The target is the bacterial Cys-tRNA(Pro)/Cys-tRNA(Cys) deacylase YbaK.

Target sequence: MGAKALGVDEHEVIKTLVMEDERKAPLIILMHGDREVSTKNLARFLGVKTVHPCDPKIAEKYTGYKVGGTSPFGTKKTMPIYMEETIAALPRILINAGSRGLLAEMPPSELIRVLHPISVKVGVSP

Starting minibinder sequence: MTRKEKLKEIFDKAFESTKKMAKIDGYDYSEEEVKENLKQALEFYLKLIEEGMLSEGENDGYTLLELPEDGESPPERYFFTKEDLKEVINQ

All structures and outcomes below are computed predictions, plausible but untested by experiment.

## Step 1: Four swaps across the binder

The binder is altered by Met21Glu/Phe44Leu/Leu67Glu/Glu69Asp, and its predicted grip on the target tightens. Glu21 keeps methionine's contact with target Arg100 and adds a salt bridge. On the binder's second helix, Phe44 reached only target Phe73, whereas Leu44 also meets target Tyr65 and Ala97. The loop swap at 67 gives up contacts with target Gly101 and Leu103, and position 69 stays clear of the target. The salt bridge and wider packing may outweigh that loss, and this variant becomes the parent sequence.

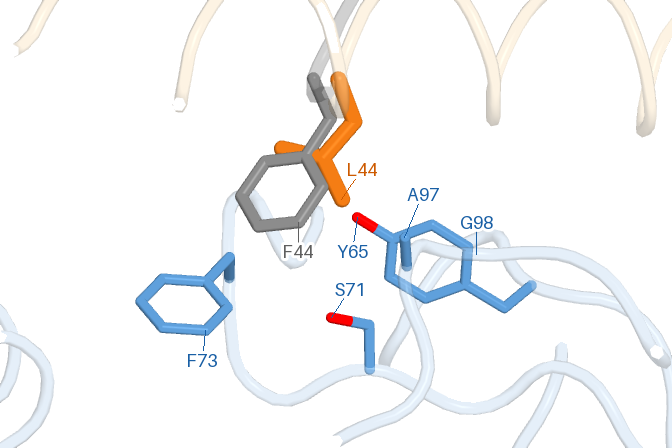
Phe44Leu beside target Tyr65, Phe73 and Ala97, with the old side chain gray, the new one orange and target residues blue. Dashes in these pictures mark polar contacts in a single prediction; some don't hold up in repeat predictions, and the text doesn't count them.

## Step 2: Positions 41 and 54

When introduced into this binder, Ala41His/Leu54Lys has little effect on predicted binding. His41 hydrogen-bonds to the backbone of target Gly69 and Gly98, but Lys54 lacks leucine's contact with target Met106. The binder shifts, and its Leu44 leaves target Tyr65 and Ala97. Gains and losses appear to cancel, and the parent sequence stays.

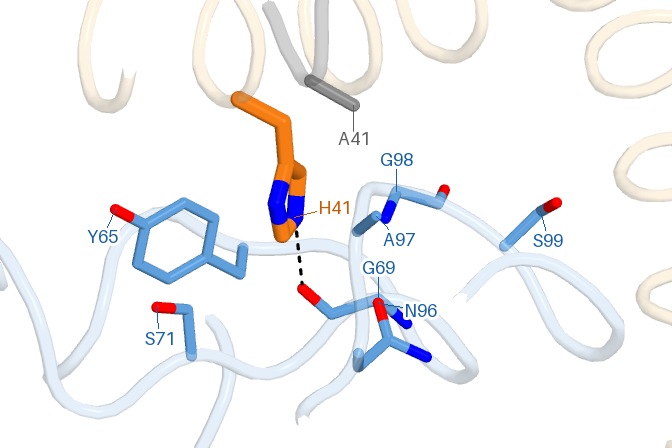
Ala41His near target Tyr65, Gly69, Ala97 and Gly98.

## Step 3: Loop position 55

The Ser55Ile substitution enhances predicted affinity. Serine made no lasting contact, while isoleucine lies against target Arg92, Glu105, Met106 and Pro107, and its backbone hydrogen-bonds to that of Glu105. The larger nonpolar side chain probably anchors this loop along the target's strand. The swap is carried forward.

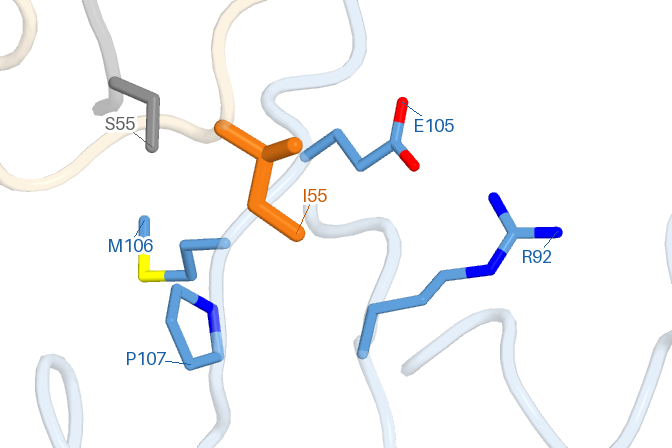
Ser55Ile with target Arg92, Glu105, Met106 and Pro107.

## Step 4: Positions 37, 44, 53 and 65

For Asn37Leu/Leu44Asn/Met53Arg/Leu65Phe, predicted affinity is greatly diminished, and the model cannot place the binder reliably. In the parent sequence, Asn37 hydrogen-bonds to the backbone of target Gly98, which a leucine side chain cannot do. Binder Leu44 and Met53 both cover target Phe73, a poor setting for polar replacements, and Leu65 touches target Leu94 and Leu103. No single swap can be blamed, and all are discarded.

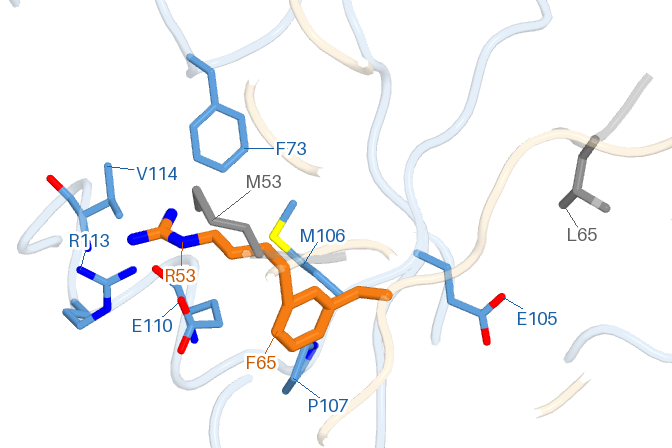
Leu65Phe and Met53Arg, laid onto the parent's pose, with target Phe73, Glu105, Glu110 and Val114.

## Step 5: Positions 48 and 77

With Leu48Val/Arg77Lys in place, modelled binding is far weaker, again without a dependable docking arrangement. Valine may be too short to reach target Phe73 as Leu48 does. Lysine keeps the charge at 77 but may not reproduce arginine's salt bridge to target Glu105. The parent sequence stands.

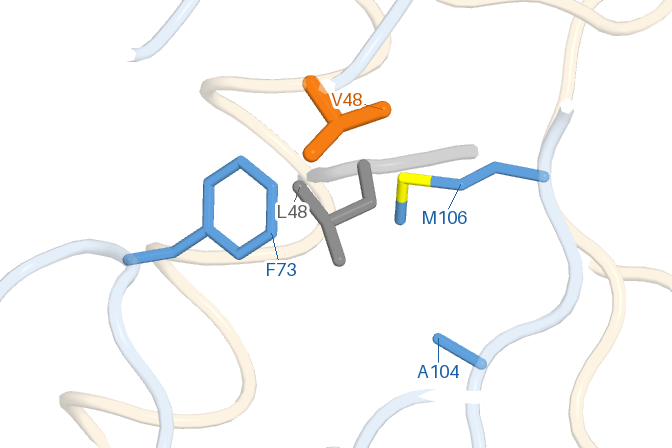
Leu48Val near target Phe73, Ala104 and Met106.

## Step 6: Positions 55 and 65

The calculation for Ile55Glu/Leu65Ile gives much weaker binding. Glu55 loses the backbone hydrogen bond and only grazes target Glu105, whose negative charge may repel it. Ile65 still touches target Leu94 and forms a backbone bond with target Leu103, so position 55 is the likelier cause. Neither swap is kept.

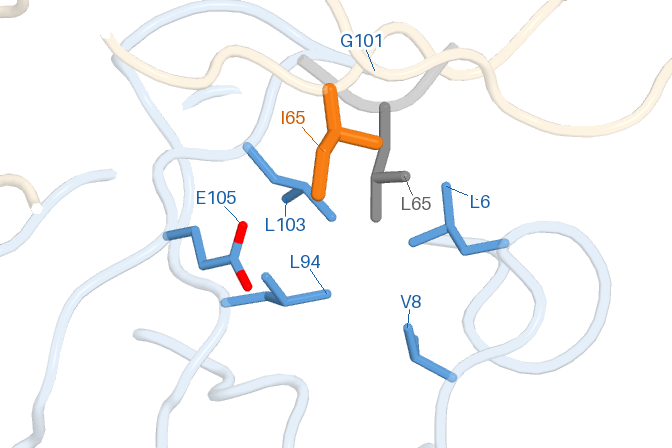
Leu65Ile among target Leu6, Leu94 and Leu103.

## Step 7: Positions 29 and 44

The binder is altered by Tyr29Leu/Leu44Ile, and its predicted grip loosens. Leu29 keeps contact with target Lys66 but has no hydroxyl to bond with target Glu60. Ile44, branched closer to the backbone than leucine, retains target Ala97 but loses target Tyr65 and Phe73. Both swaps may contribute, and both are dropped.

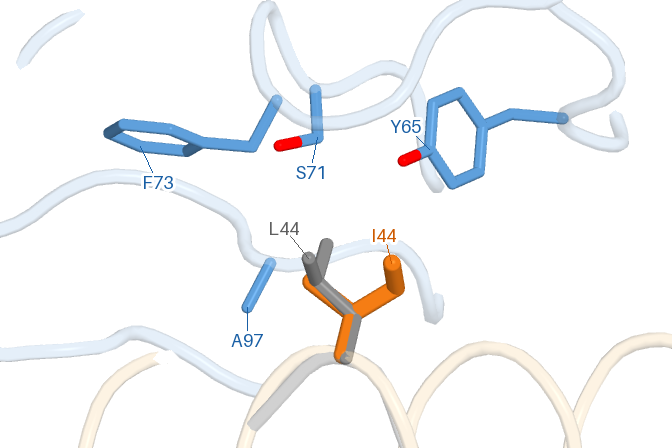
Leu44Ile near target Tyr65, Phe73 and Ala97.

## Step 8: Positions 54 and 67

When introduced, Leu54Asn/Glu67Val severely impairs predicted binding, leaving the binder's placement uncertain. Leu54 had rested on target Ala104 and Met106, a nonpolar surface that small, polar asparagine may cover poorly. Glu67 only brushed target Gly2. Since the variant containing Lys54 was tolerated, polarity alone does not explain the result. The parent sequence is retained.

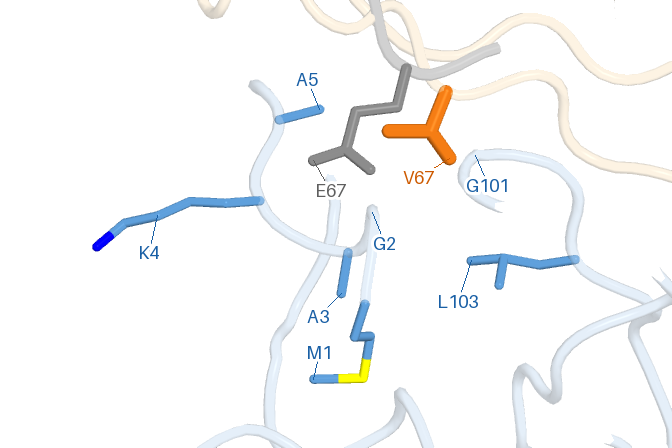
Glu67Val near target Gly2, Gly101 and Leu103.

## Step 9: Positions 41 and 64

The Ala41Asp/Leu64Ala pair reduces predicted affinity. Asp41 gains a hydrogen bond to target Ser99, but binder Asn37 loses its bond to target Gly98. Position 64 is marginal to the interface with either residue. A charge against this target loop may be costly, or alanine may support the binder's strand less well. The pair is set aside.

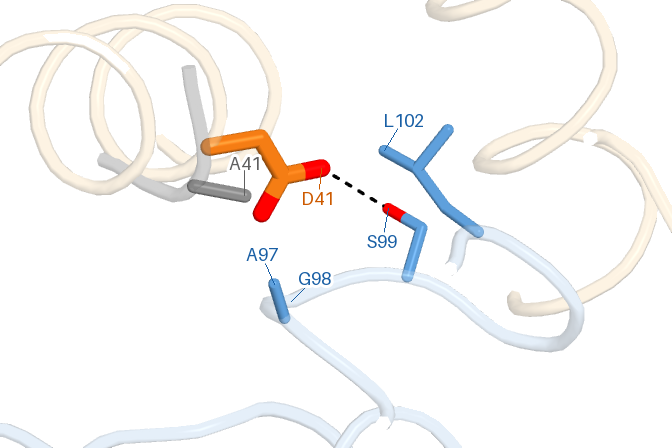
Ala41Asp beside target Ala97, Gly98 and Ser99.

## Step 10: Positions 25 and 27

For Asp25Glu/Tyr27Phe, predicted affinity is improved. The longer Glu25, ending the binder's first helix, reaches target Pro56. Phe27 gives up a hydrogen bond to the backbone of target Lys57 but still lies against target Pro56, Lys57 and Val67, suggesting that the ring matters more than the hydroxyl. Binder Tyr29 also gains a bond to the backbone of target Val67. Both swaps enter the parent sequence.

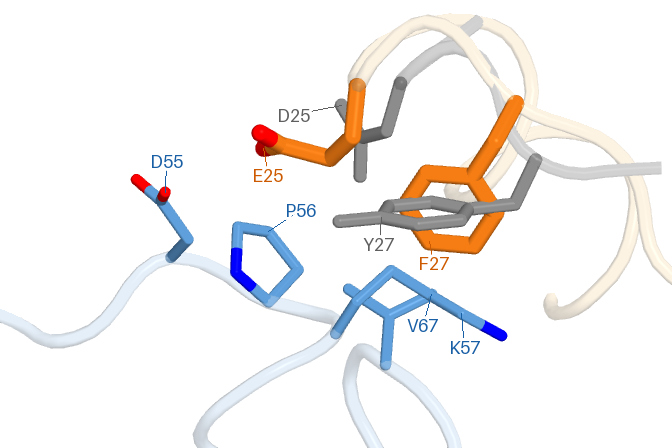
Tyr27Phe and Asp25Glu with target Pro56, Lys57 and Val67.

## Step 11: Strand positions 65 and 66

With Leu65Tyr/Glu66Tyr in place, modelled binding is stronger. Where Leu65 touched only target Leu103, tyrosine spans target Val8, Leu94, Leu103 and Glu105, hydrogen-bonds to target Arg92 and pairs its backbone with Leu103. Tyr66 settles against target Gly101, which glutamate scarcely reached. A ring with a polar tip seems suited to the mixed surface facing position 65, though the swaps are not tested separately. Both are carried forward.

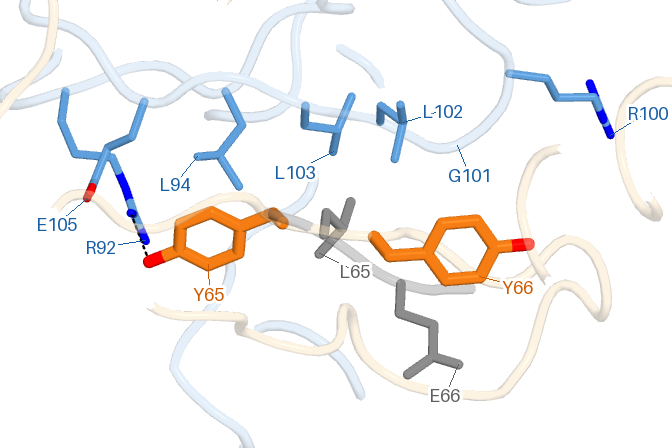
Leu65Tyr and Glu66Tyr with target Arg92, Leu94, Gly101 and Leu103.

## Step 12: Positions 21, 44, 55 and 69

The calculation for Glu21Asp/Leu44Ile/Ile55Met/Asp69Lys gives much weaker binding. Asp69, which by now forms a salt bridge with target Arg100, is replaced by a like charge. Asp21 keeps its own bridge but no longer reaches target Val67, and Ile44 again loses target Tyr65 and Phe73. Met55 preserves isoleucine's contacts, so the other swaps are likelier causes. None is adopted.

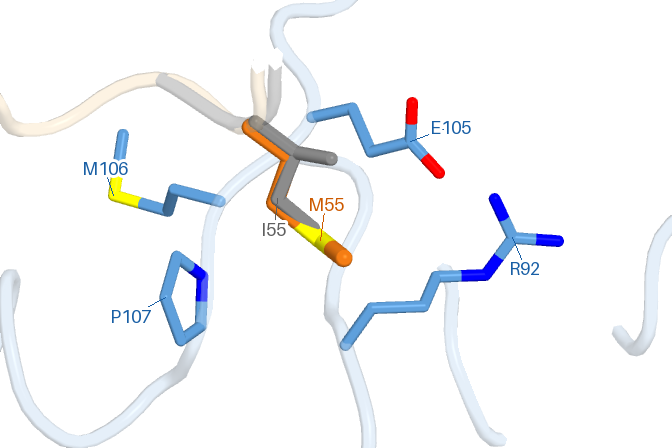
Ile55Met with target Arg92, Glu105, Met106 and Pro107.

## Step 13: Positions 45 and 63

The binder is altered by Tyr45Phe/Thr63Ser, and its predicted grip tightens. Phe45 touches target Ala104 just as tyrosine did, and Ser63, like threonine, only skims target Leu103 and Glu105. The contacts do not explain the gain, although removing an unpaired hydroxyl from a nonpolar site could help. The parent sequence takes both swaps.

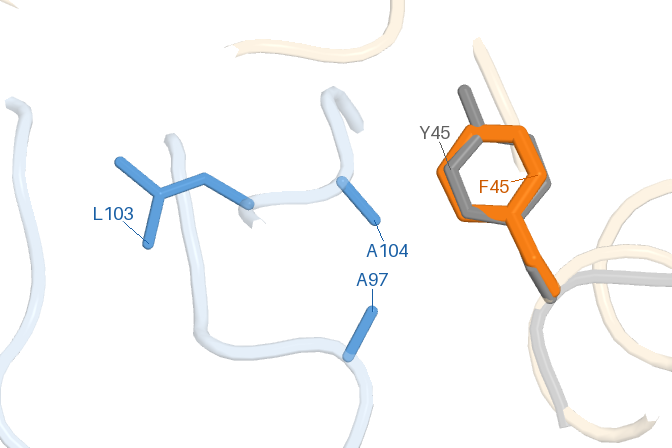
Tyr45Phe near target Ala97, Leu103 and Ala104.

## Step 14: Positions 25 and 65

When introduced, Glu25Tyr/Tyr65Glu impairs predicted binding. Binder Glu65 forms a salt bridge with target Arg92 and keeps the backbone pairing, but loses the ring's packing against target Val8, Leu103 and Glu105. Tyr25 adds contact with target Pro56, while binder Gly26 loses a hydrogen bond to target Lys57. The new charge pair apparently cannot repay these losses, and the parent sequence stays.

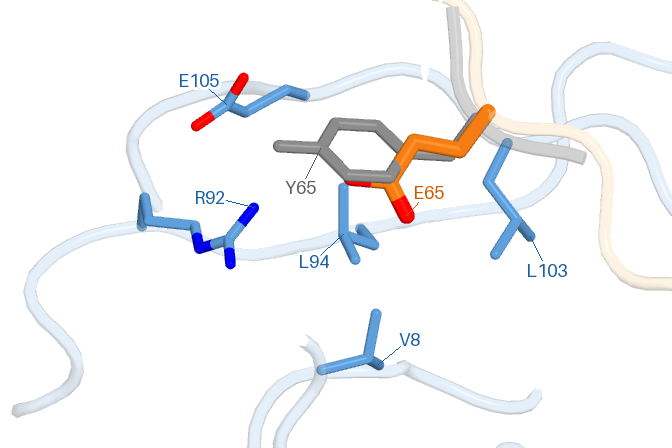
Tyr65Glu with target Val8, Arg92, Leu94 and Leu103.

## Step 15: Positions 17, 29, 37 and 64

The Ser17Pro/Tyr29Phe/Asn37Pro/Leu64Phe combination sharply reduces predicted affinity. Pro17 loses serine's hydrogen bond to target Arg100, and Pro37 loses asparagine's bonds to target Gly98 and Ser99. Both prolines may also distort the binder's helices. Phe29 comes away from the target altogether, and the contact Phe64 gains with target Leu102 is evidently not enough. The variant is discarded.

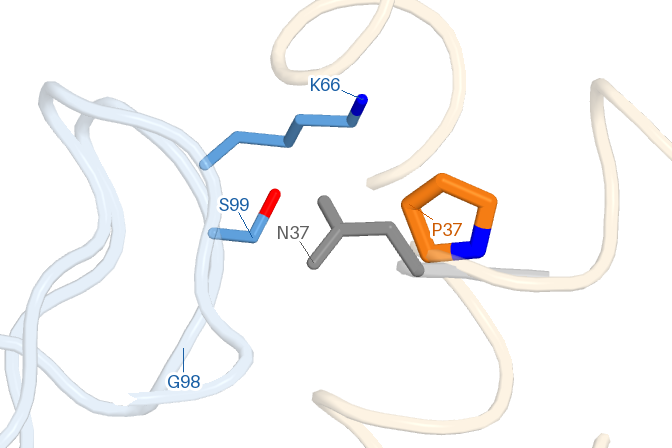
Asn37Pro beside target Lys66, Gly98 and Ser99.

## Step 16: Positions 44 and 54

For Leu44Val/Leu54Met, predicted affinity is greatly diminished. Val44 still touches target Tyr65 and Ala97, while Met54 keeps target Ala104 but loses Met106. These modest changes hardly explain so large a drop, though valine is smaller than leucine and less favorable in a helix. Both leucines remain.

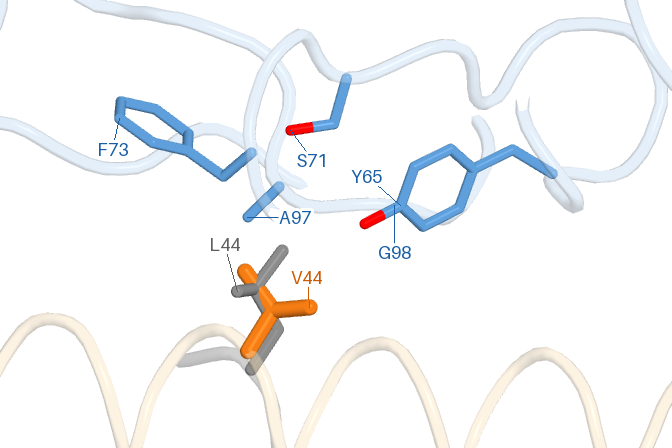
Leu44Val near target Tyr65, Phe73 and Ala97.

## Step 17: Loop position 29

With Tyr29Gln in place, modelled binding is far weaker. Tyrosine lay against target Glu60, Lys66 and Val67, hydrogen-bonding to Glu60 and the Val67 backbone; glutamine keeps only the Lys66 contact. Nearby binder Glu21 and Glu25 also leave target Val67. Together with the leucine and phenylalanine variants, this single swap suggests that the site needs both ring and hydroxyl. Tyr29 stays.

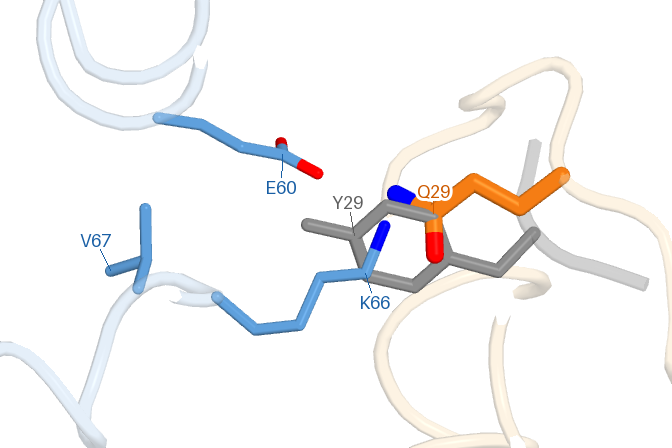
Tyr29Gln with target Glu60, Lys66 and Val67.

## Step 18: Positions 6 and 86

The calculation for Lys6Gln/Lys86Glu gives tighter binding. Neither lysine held the target; Gln6 just brushes target Met1, and Glu86, on the binder's third helix, remains outside the interface. Binder Glu9 gains a hydrogen bond to the backbone of target Met1, and binder Ile10 meets target Leu102. Any benefit is probably indirect. Both swaps are kept.

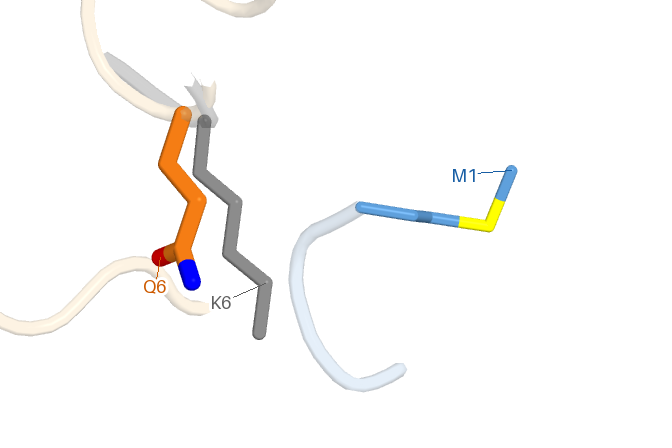
Lys6Gln near target Met1.

## The resulting design

The design from step 18 is the best overall, with a confidently modelled interface and much stronger predicted binding than the starting binder.

Final sequence: MTRKEQLKEIFDKAFESTKKEAKIEGFDYSEEEVKENLKQALELFLKLIEEGMLIEGENDGYSLYYEPDDGESPPERYFFTKEDLEEVINQ

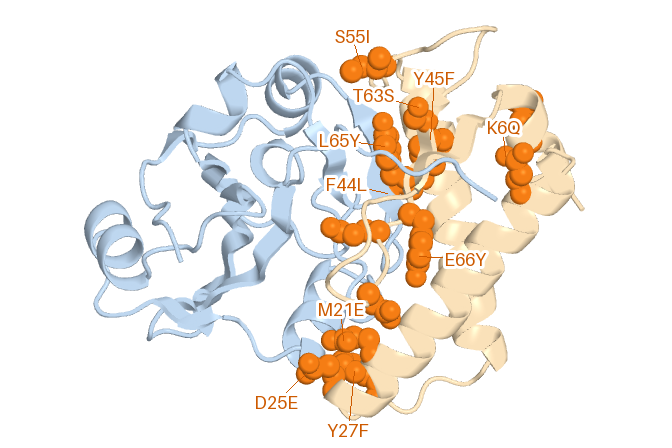
The whole final complex, with the target pale blue, the binder pale orange and side chains that differ from the start as orange spheres.

## What this target wants from a binder

The predictions favor nonpolar side chains of the right shape around target Phe73, Ala97, Ala104 and Met106: leucine at binder positions 44, 48 and 54, phenylalanine at 45 and methionine at 53. Binder Ile55 and Tyr65 combine packing with backbone hydrogen bonds to the target's strand at Glu105 and Leu103. Toward target Pro56, Glu60 and Val67, the binder is best served by an aromatic ring at 27 and tyrosine at 29. Target Arg100 suits binder Ser17 and Glu21, while target Gly98 and Ser99 suit binder Asn37 and an uncharged residue at 41.

The predictions disfavor replacing binder Tyr29, shortening or beta-branching the interface leucines, placing acids at 41, 55 or 65, setting a positive charge beside target Arg100, and putting proline in the contacting helices. Only the effects of Ser55Ile and Tyr29Gln are isolated; the other preferences are inferred from grouped swaps and modelled contacts.